Interviewer: The target is glyoxylate reductase (NADP(+)) from rosids: MFIQPIVSGKRVGIVGLGRIGLEVAHRLEALECMVSYNSRKQKPFVPYPFYSTVLELATNTDVLVLCCSLNDQTRHMINKEVMLALGKGGVIVNVGRGALIDEKQLINCLMEGEIGGAGLDVFENEPLVDEHFFSLDNVVLSPHAGFSTLDSYLAICQLLGRNLEAFFSNNPLITPVI

The starting minibinder is: SKEEIIEEFKERFKELMIIIKIQVLFFIAIFNERNDDEEEKEKFEKEVIELLTSMFEKSEKKMEEEVKELQ

A model of the two together, with the target as the first chain:
Amino acid sequence: MFIQPIVSGKRVGIVGLGRIGLEVAHRLEALECMVSYNSRKQKPFVPYPFYSTVLELATNTDVLVLCCSLNDQTRHMINKEVMLALGKGGVIVNVGRGALIDEKQLINCLMEGEIGGAGLDVFENEPLVDEHFFSLDNVVLSPHAGFSTLDSYLAICQLLGRNLEAFFSNNPLITPVI
Amino acid sequence: SKEEIIEEFKERFKELMIIIKIQVLFFIAIFNERNDDEEEKEKFEKEVIELLTSMFEKSEKKMEEEVKELQ
Repeated sequence: MFIQPIVSGKRVGIVGLGRIGLEVAHRLEALECMVSYNSRKQKPFVPYPFYSTVLELATNTDVLVLCCSLNDQTRHMINKEVMLALGKGGVIVNVGRGALIDEKQLINCLMEGEIGGAGLDVFENEPLVDEHFFSLDNVVLSPHAGFSTLDSYLAICQLLGRNLEAFFSNNPLITPVI
Repeated sequence: SKEEIIEEFKERFKELMIIIKIQVLFFIAIFNERNDDEEEKEKFEKEVIELLTSMFEKSEKKMEEEVKELQ
């Protein structure tokens, strides 16, 4: 398990409670985070608070985590209004699909300090990664999940850890390697 | 002020650590979904947690050193 003090007490909003989203919710709850969620409809037998819109979810969370499917209803659902509702100390993690976020608006909000940071392993125009991300010190980039071996996942985790070293060197955060 | 600079530096570091922890939780969940071998899943999670715990502890010590230099 992760060291609790870093995430303990954070309000984490999860967009999409499929199998992966639910497992992450359980792990966050075990780390003493307050978990809430948005999905197309409220799910039965889920103990977390439900918000019917992502805007309401963002208003009530510190960290917004995206792991839902992409469709006409979810495309760009994370826009500037949602980012402003999340706030300047807020963080977005997208491991779902790139087009869930309006990427131009995300870059602008990150550059202007309207949100605190982002963790991204998906991008709207893949394989293109907007070059502005590489100049931001509050963005963690990781390779798109196409690997299935234990060693490949460990290498990605090591790459994420190198962002901690880069922080102290005032360099741009590490780009994806694979 | 120095106090404001130090607090901003600490806050940005905390945000980075939160991002990394959450990304790793997703990698663990994805690995578990794609693999049926319980021994492999336990090994992966153990190694990841040990790796990140070591990196976080080293980075927190570095943060303490950087804060002292600013004071």

All structures and binding changes discussed here are computed predictions, not experimental observations.

The first candidate is Glu40Gly, in the binder's second helix, where the glutamate grazes target Leu150. Is that a gain, a loss or neutral for binding?

Designer: A large predicted loss, so the starting design remains the template, our best so far. Gly40 makes no steady contact, and binder Ile18, Ile22 and Phe26 lose some packing. Glycine may destabilize the helix, since losing so faint a contact explains little.

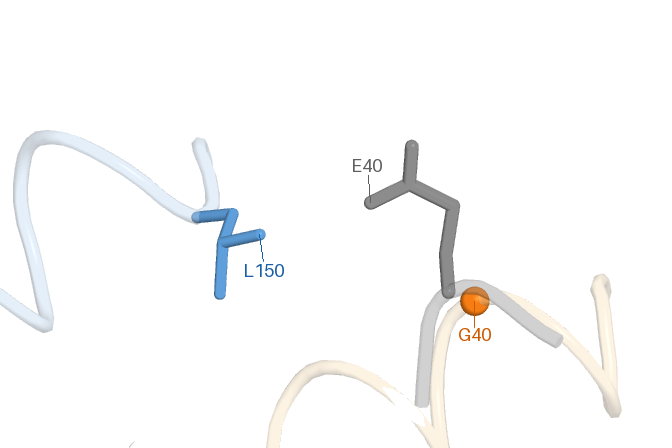
Glu40Gly beside target Leu150, with the old side chain gray, the new residue orange and the target blue. In every panel, a dashed line is a polar contact in that particular model; the text counts only contacts that most of the models share.

Interviewer: Binder Ile30, in the first helix, rests on target Ile20 and Tyr153. Does Ile30Leu hold the target more firmly?

Designer: No, about as firmly in the prediction, so the template stays. Leucine keeps target Tyr153 but loses Ile20, and binder Phe26 sheds some contacts. Similar size and hydrophobicity may make the exchange tolerable.

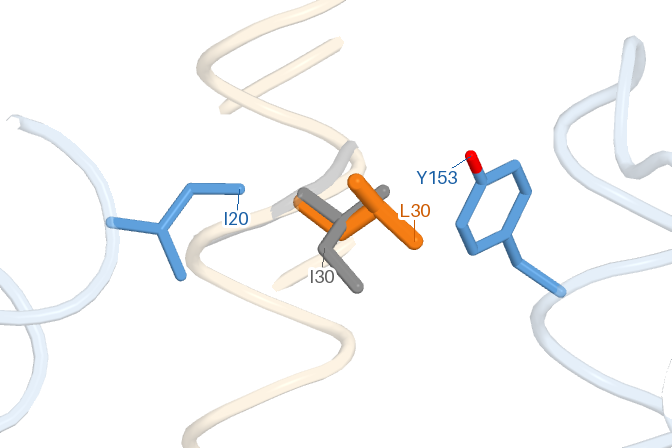
Ile30Leu with target Ile20 and Tyr153.

Interviewer: The binder's first helix sets Leu16 against target Asn163, Leu164 and Phe167. Does Leu16Tyr improve the fit?

Designer: No, predicted binding worsens sharply. The candidate cannot be placed reliably, so its contacts are unknown. A larger ring with a polar tip probably suits this mostly hydrophobic spot poorly.

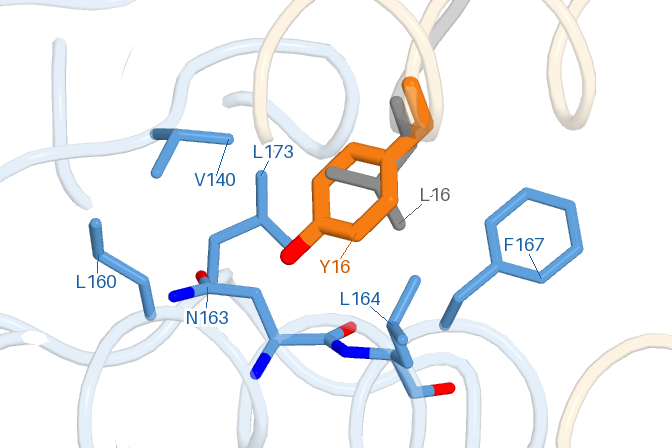
Leu16Tyr laid onto the template's pose, near target Asn163, Leu164 and Phe167.

Interviewer: The binder's own Ile20, one turn along, touches target Val140, Leu160 and Leu164. Does Ile20Glu make a weaker binder?

Designer: Yes, it is predicted to be far weaker. Glutamate reaches the same residues, but the binder shifts and its Leu16, Ile18 and Gln23 lose contacts. The likely cost is burying a charge among hydrophobic side chains.

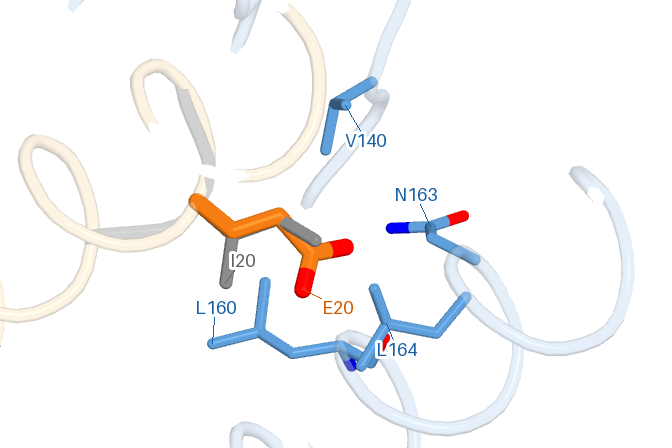
Ile20Glu with target Val140, Leu160 and Leu164.

Interviewer: Next come Phe9Leu, Ile18Leu and Phe31Leu, along the first helix. Binder Phe9 meets target Phe167 and Phe168; Ile18 meets target Ile6, Val7 and Lys10; Phe31 meets target Leu150 and Tyr153. Is binding up, down or flat?

Designer: Far down in the prediction, with no dependable bound arrangement. Removing aromatic packing at both ends of the helix could be responsible, but the substitutions are not separated here.

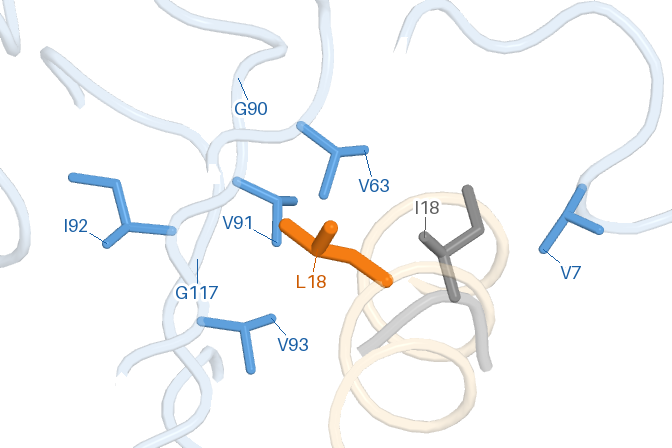
Ile18Leu laid onto the template's pose, near target Val7, Val63 and Val91.

Interviewer: Binder Lys14 brushes target Ile6, and Ile19 sits against target Val91, Gly117, Ala118 and Val140. On the second helix, Glu45 forms a salt bridge with target Arg27. How do Lys14Glu, Ile19Val and Glu45Met change affinity?

Designer: They are expected to lower it greatly, and the new contacts are uncertain. Thinner packing at position 19, the missing charge at 45 or the reversed charge at 14 could each contribute.

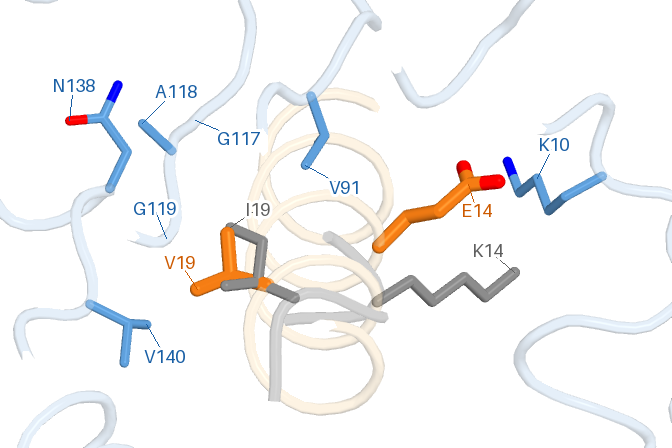
Ile19Val and Lys14Glu laid onto the template's pose, near target Lys10, Val91 and Val140.

Interviewer: Glu45Val alone replaces that partner of target Arg27. Gain, loss or neutral?

Designer: A large predicted loss, again without a trustworthy placement. Neither valine nor methionine can form the salt bridge, which suggests it matters, though valine is also a poorer helix former than glutamate.

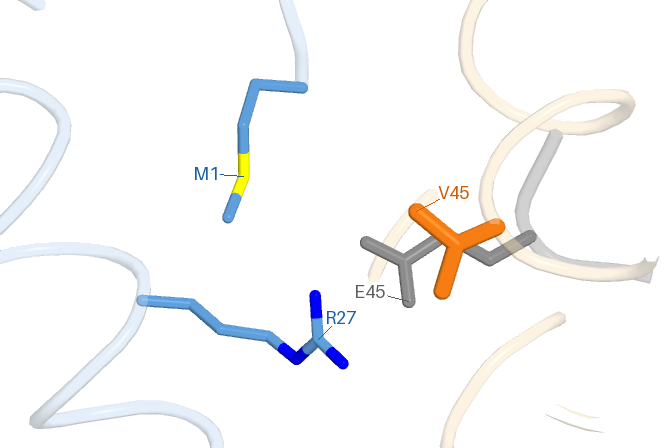
Glu45Val laid onto the template's pose, near target Met1 and Arg27.

Interviewer: Binder Phe26, in the first helix, contacts target Ile20, Val24, Val65, Cys67 and Val95. Does Phe26Val leave the target bound more firmly?

Designer: Yes, more firmly by prediction, and this becomes the template. Valine keeps only target Val24 and Val95, while binder Phe27 gains target Val95 and binder Lys58 pairs with target Glu165. Perhaps removing the bulky ring lets the binder settle better.

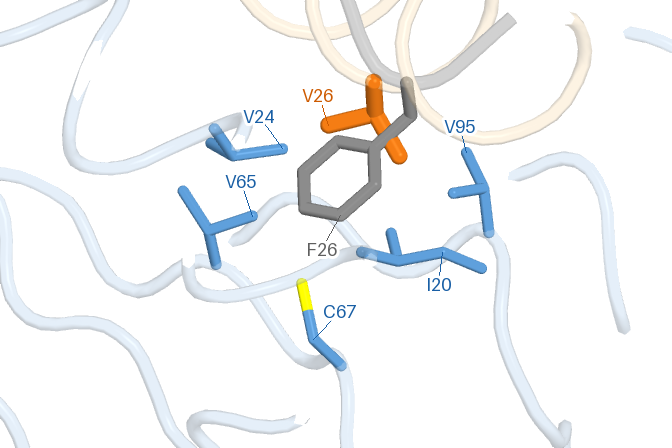
Phe26Val with target Ile20, Val24, Val65, Cys67 and Val95.

Interviewer: Binder Lys14 now touches target Ile6; Leu16 touches target Val140, Leu164 and Phe167; Lys62 touches target Phe168. Do Lys14Glu, Leu16Pro and Lys62Ala improve complementarity?

Designer: No, modelled binding is much worse, and no convincing complex emerges. Proline inside the first helix is a natural suspect because it disrupts backbone hydrogen bonding, but its effect is not isolated.

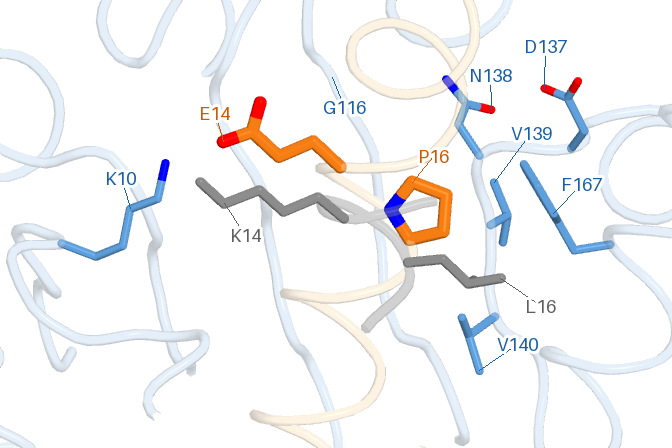
Leu16Pro and Lys14Glu laid onto the template's pose, near target Lys10, Val140 and Phe167.

Interviewer: Take Ile20Arg, Ile49Tyr and Lys58Gln. Binder Ile20 lies against target Val140, Leu160 and Leu164, Ile49 meets target Ile3, and Lys58 bridges to target Glu165. Is this a weaker binder?

Designer: Yes, far weaker as computed, with its position unresolved. Arginine, like glutamate earlier, would bring charge into a hydrophobic patch. The bulkier tyrosine and the removed salt bridge may also matter.

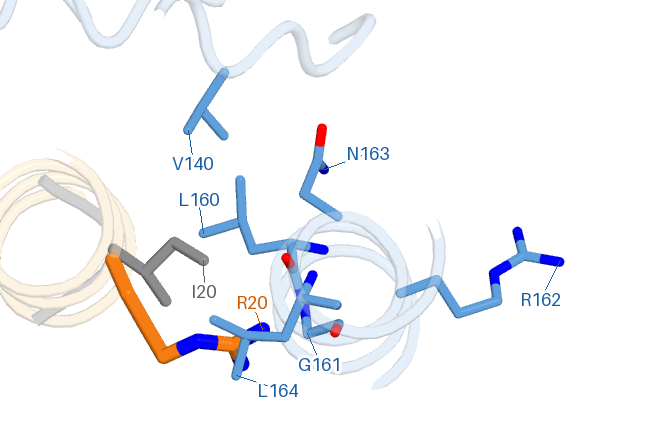
Ile20Arg laid onto the template's pose, near target Val140, Leu160 and Leu164.

Interviewer: Now Ile18Leu, Phe27Leu and Ile30Gln, in the first helix. Binder Ile18 contacts target Ile6 and Val7; Phe27 contacts target Val95, Tyr153, Ile156 and Leu160; Ile30 contacts target Ile20. Up, down or flat?

Designer: Predicted binding goes up, and all three enter the template. Leu18 meets target Val7, Lys10 and Val63; Leu27 keeps target Tyr153 and Ile156; Gln30 spans target Ile20 and Tyr153. Binder Lys21 gains a hydrogen bond to the backbone of target Phe2, although the binder's Lys58 salt bridge disappears. The helix may seat better, but no single substitution can take the credit.

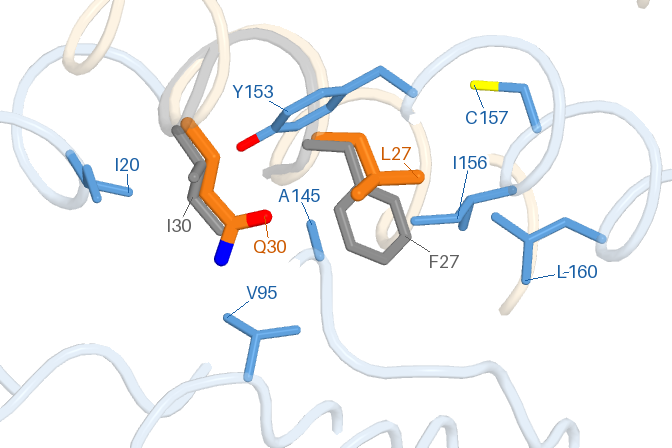
Phe27Leu and Ile30Gln with target Ile20, Val95, Tyr153 and Ile156.

Interviewer: On the second helix, binder Val48 touches target Cys157, Met55 touches target Gly161 and Arg162, and Lys62 touches target Phe168. How do Val48Ala, Met55Phe and Lys62Arg change affinity?

Designer: They are predicted to raise it, making this the template. Ala48 only skims target Leu154 and Cys157, and Arg62 retains target Phe168. Phe55 spreads across target Gln158, Gly161, Arg162 and Glu165. Glycine plausibly leaves room for a ring to lie against the target helix, though the gain belongs to the whole set.

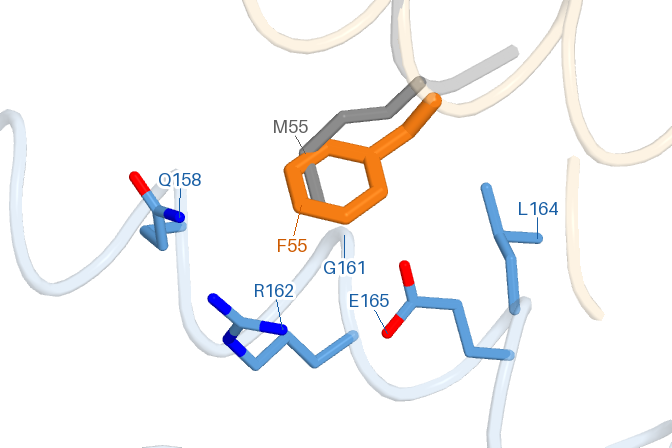
Met55Phe with target Gln158, Gly161, Arg162 and Glu165.

Interviewer: Binder Lys21 lies along target Ile3, Ile6 and Val7; Arg34 meets target Ser148; Glu66 meets target Phe168. Are Lys21Leu, Arg34Glu and Glu66Val together a gain, a loss or neutral?

Designer: Roughly neutral for predicted binding, so the template stays. Those contacts persist, and hydrogen bonds form from Glu34 to target Tyr153 and from binder Gln23 to the backbone of target Val140. These positions may depend more on packing than charge, or opposing effects may cancel.

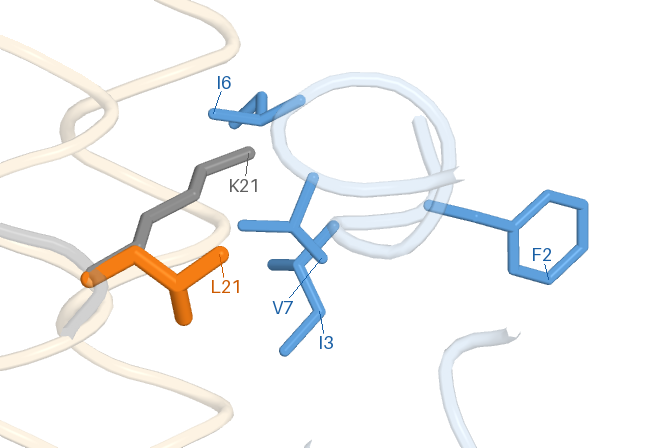
Lys21Leu with target Phe2, Ile3, Ile6 and Val7.

Interviewer: Consider Gln30Ile, Leu51Ile and Phe55Leu. Binder Gln30 touches target Ile20 and Tyr153, Leu51 touches target Cys157 and Gln158, and Phe55 covers the patch around target Gly161. Is the target held more firmly?

Designer: No, less firmly in the prediction, so none carries forward. Ile30 and Ile51 keep their predecessors' partners, but Leu55 reaches only target Gly161. That fits a benefit from the broad ring without proving it.

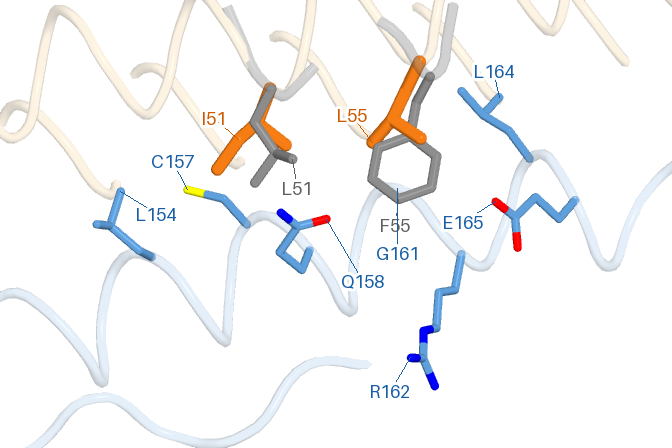
Phe55Leu and Leu51Ile with target Cys157, Gln158, Gly161 and Glu165.

Interviewer: Binder Val26 now contacts just target Val95. Does Val26Ala improve the fit?

Designer: No, computed binding is about unchanged, and valine stays. Alanine still reaches target Val95, while binder Gln30 loses target Tyr153 and binder Arg34 loses target Ser148. Position 26 apparently needs little bulk.

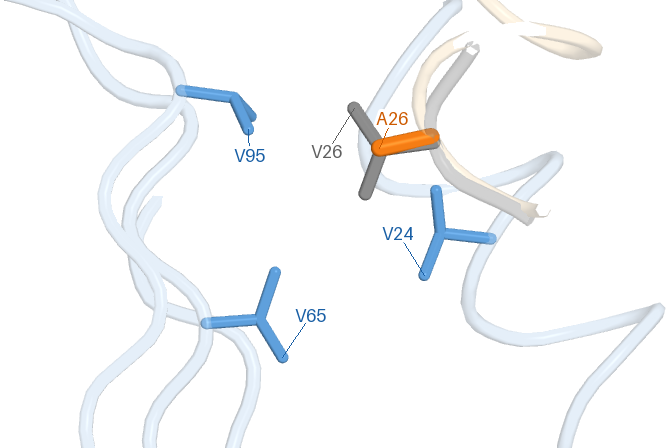
Val26Ala with target Val24, Val65 and Val95.

Interviewer: Which design is best overall?

Designer: The one carrying Ile18Leu, Phe26Val, Phe27Leu, Ile30Gln, Val48Ala, Met55Phe and Lys62Arg, predicted to bind far better than the start: SKEEIIEEFKERFKELMLIIKIQVLVLIAQFNERNDDEEEKEKFEKEAIELLTSFFEKSEKRMEEEVKELQ

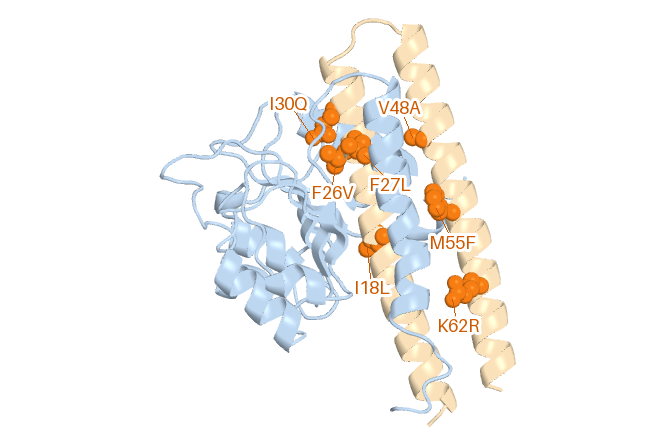
The final complex, with the target pale blue, the binder pale orange and the substituted side chains as orange spheres.

Interviewer: What does this target want from a binder?

Designer: The predictions favor a long hydrophobic helix face, with aliphatic side chains at binder positions 16, 19 and 20 covering target Val91, Val140, Leu160, Leu164 and Phe167. Aromatic Phe9, Phe13 and Phe31 flank that face, though their individual worth is untested. Binder position 26 does well with valine or alanine, and position 45 with glutamate facing target Arg27.

Binder Leu18, Leu27 and Gln30 are favored as a group, as are Ala48, Phe55 and Arg62, with the ring lying over target Gly161. The predictions argue against charge at binder position 20, tyrosine at 16, a bulky ring at 26, and helix-disrupting residues such as glycine at 40 and probably proline at 16.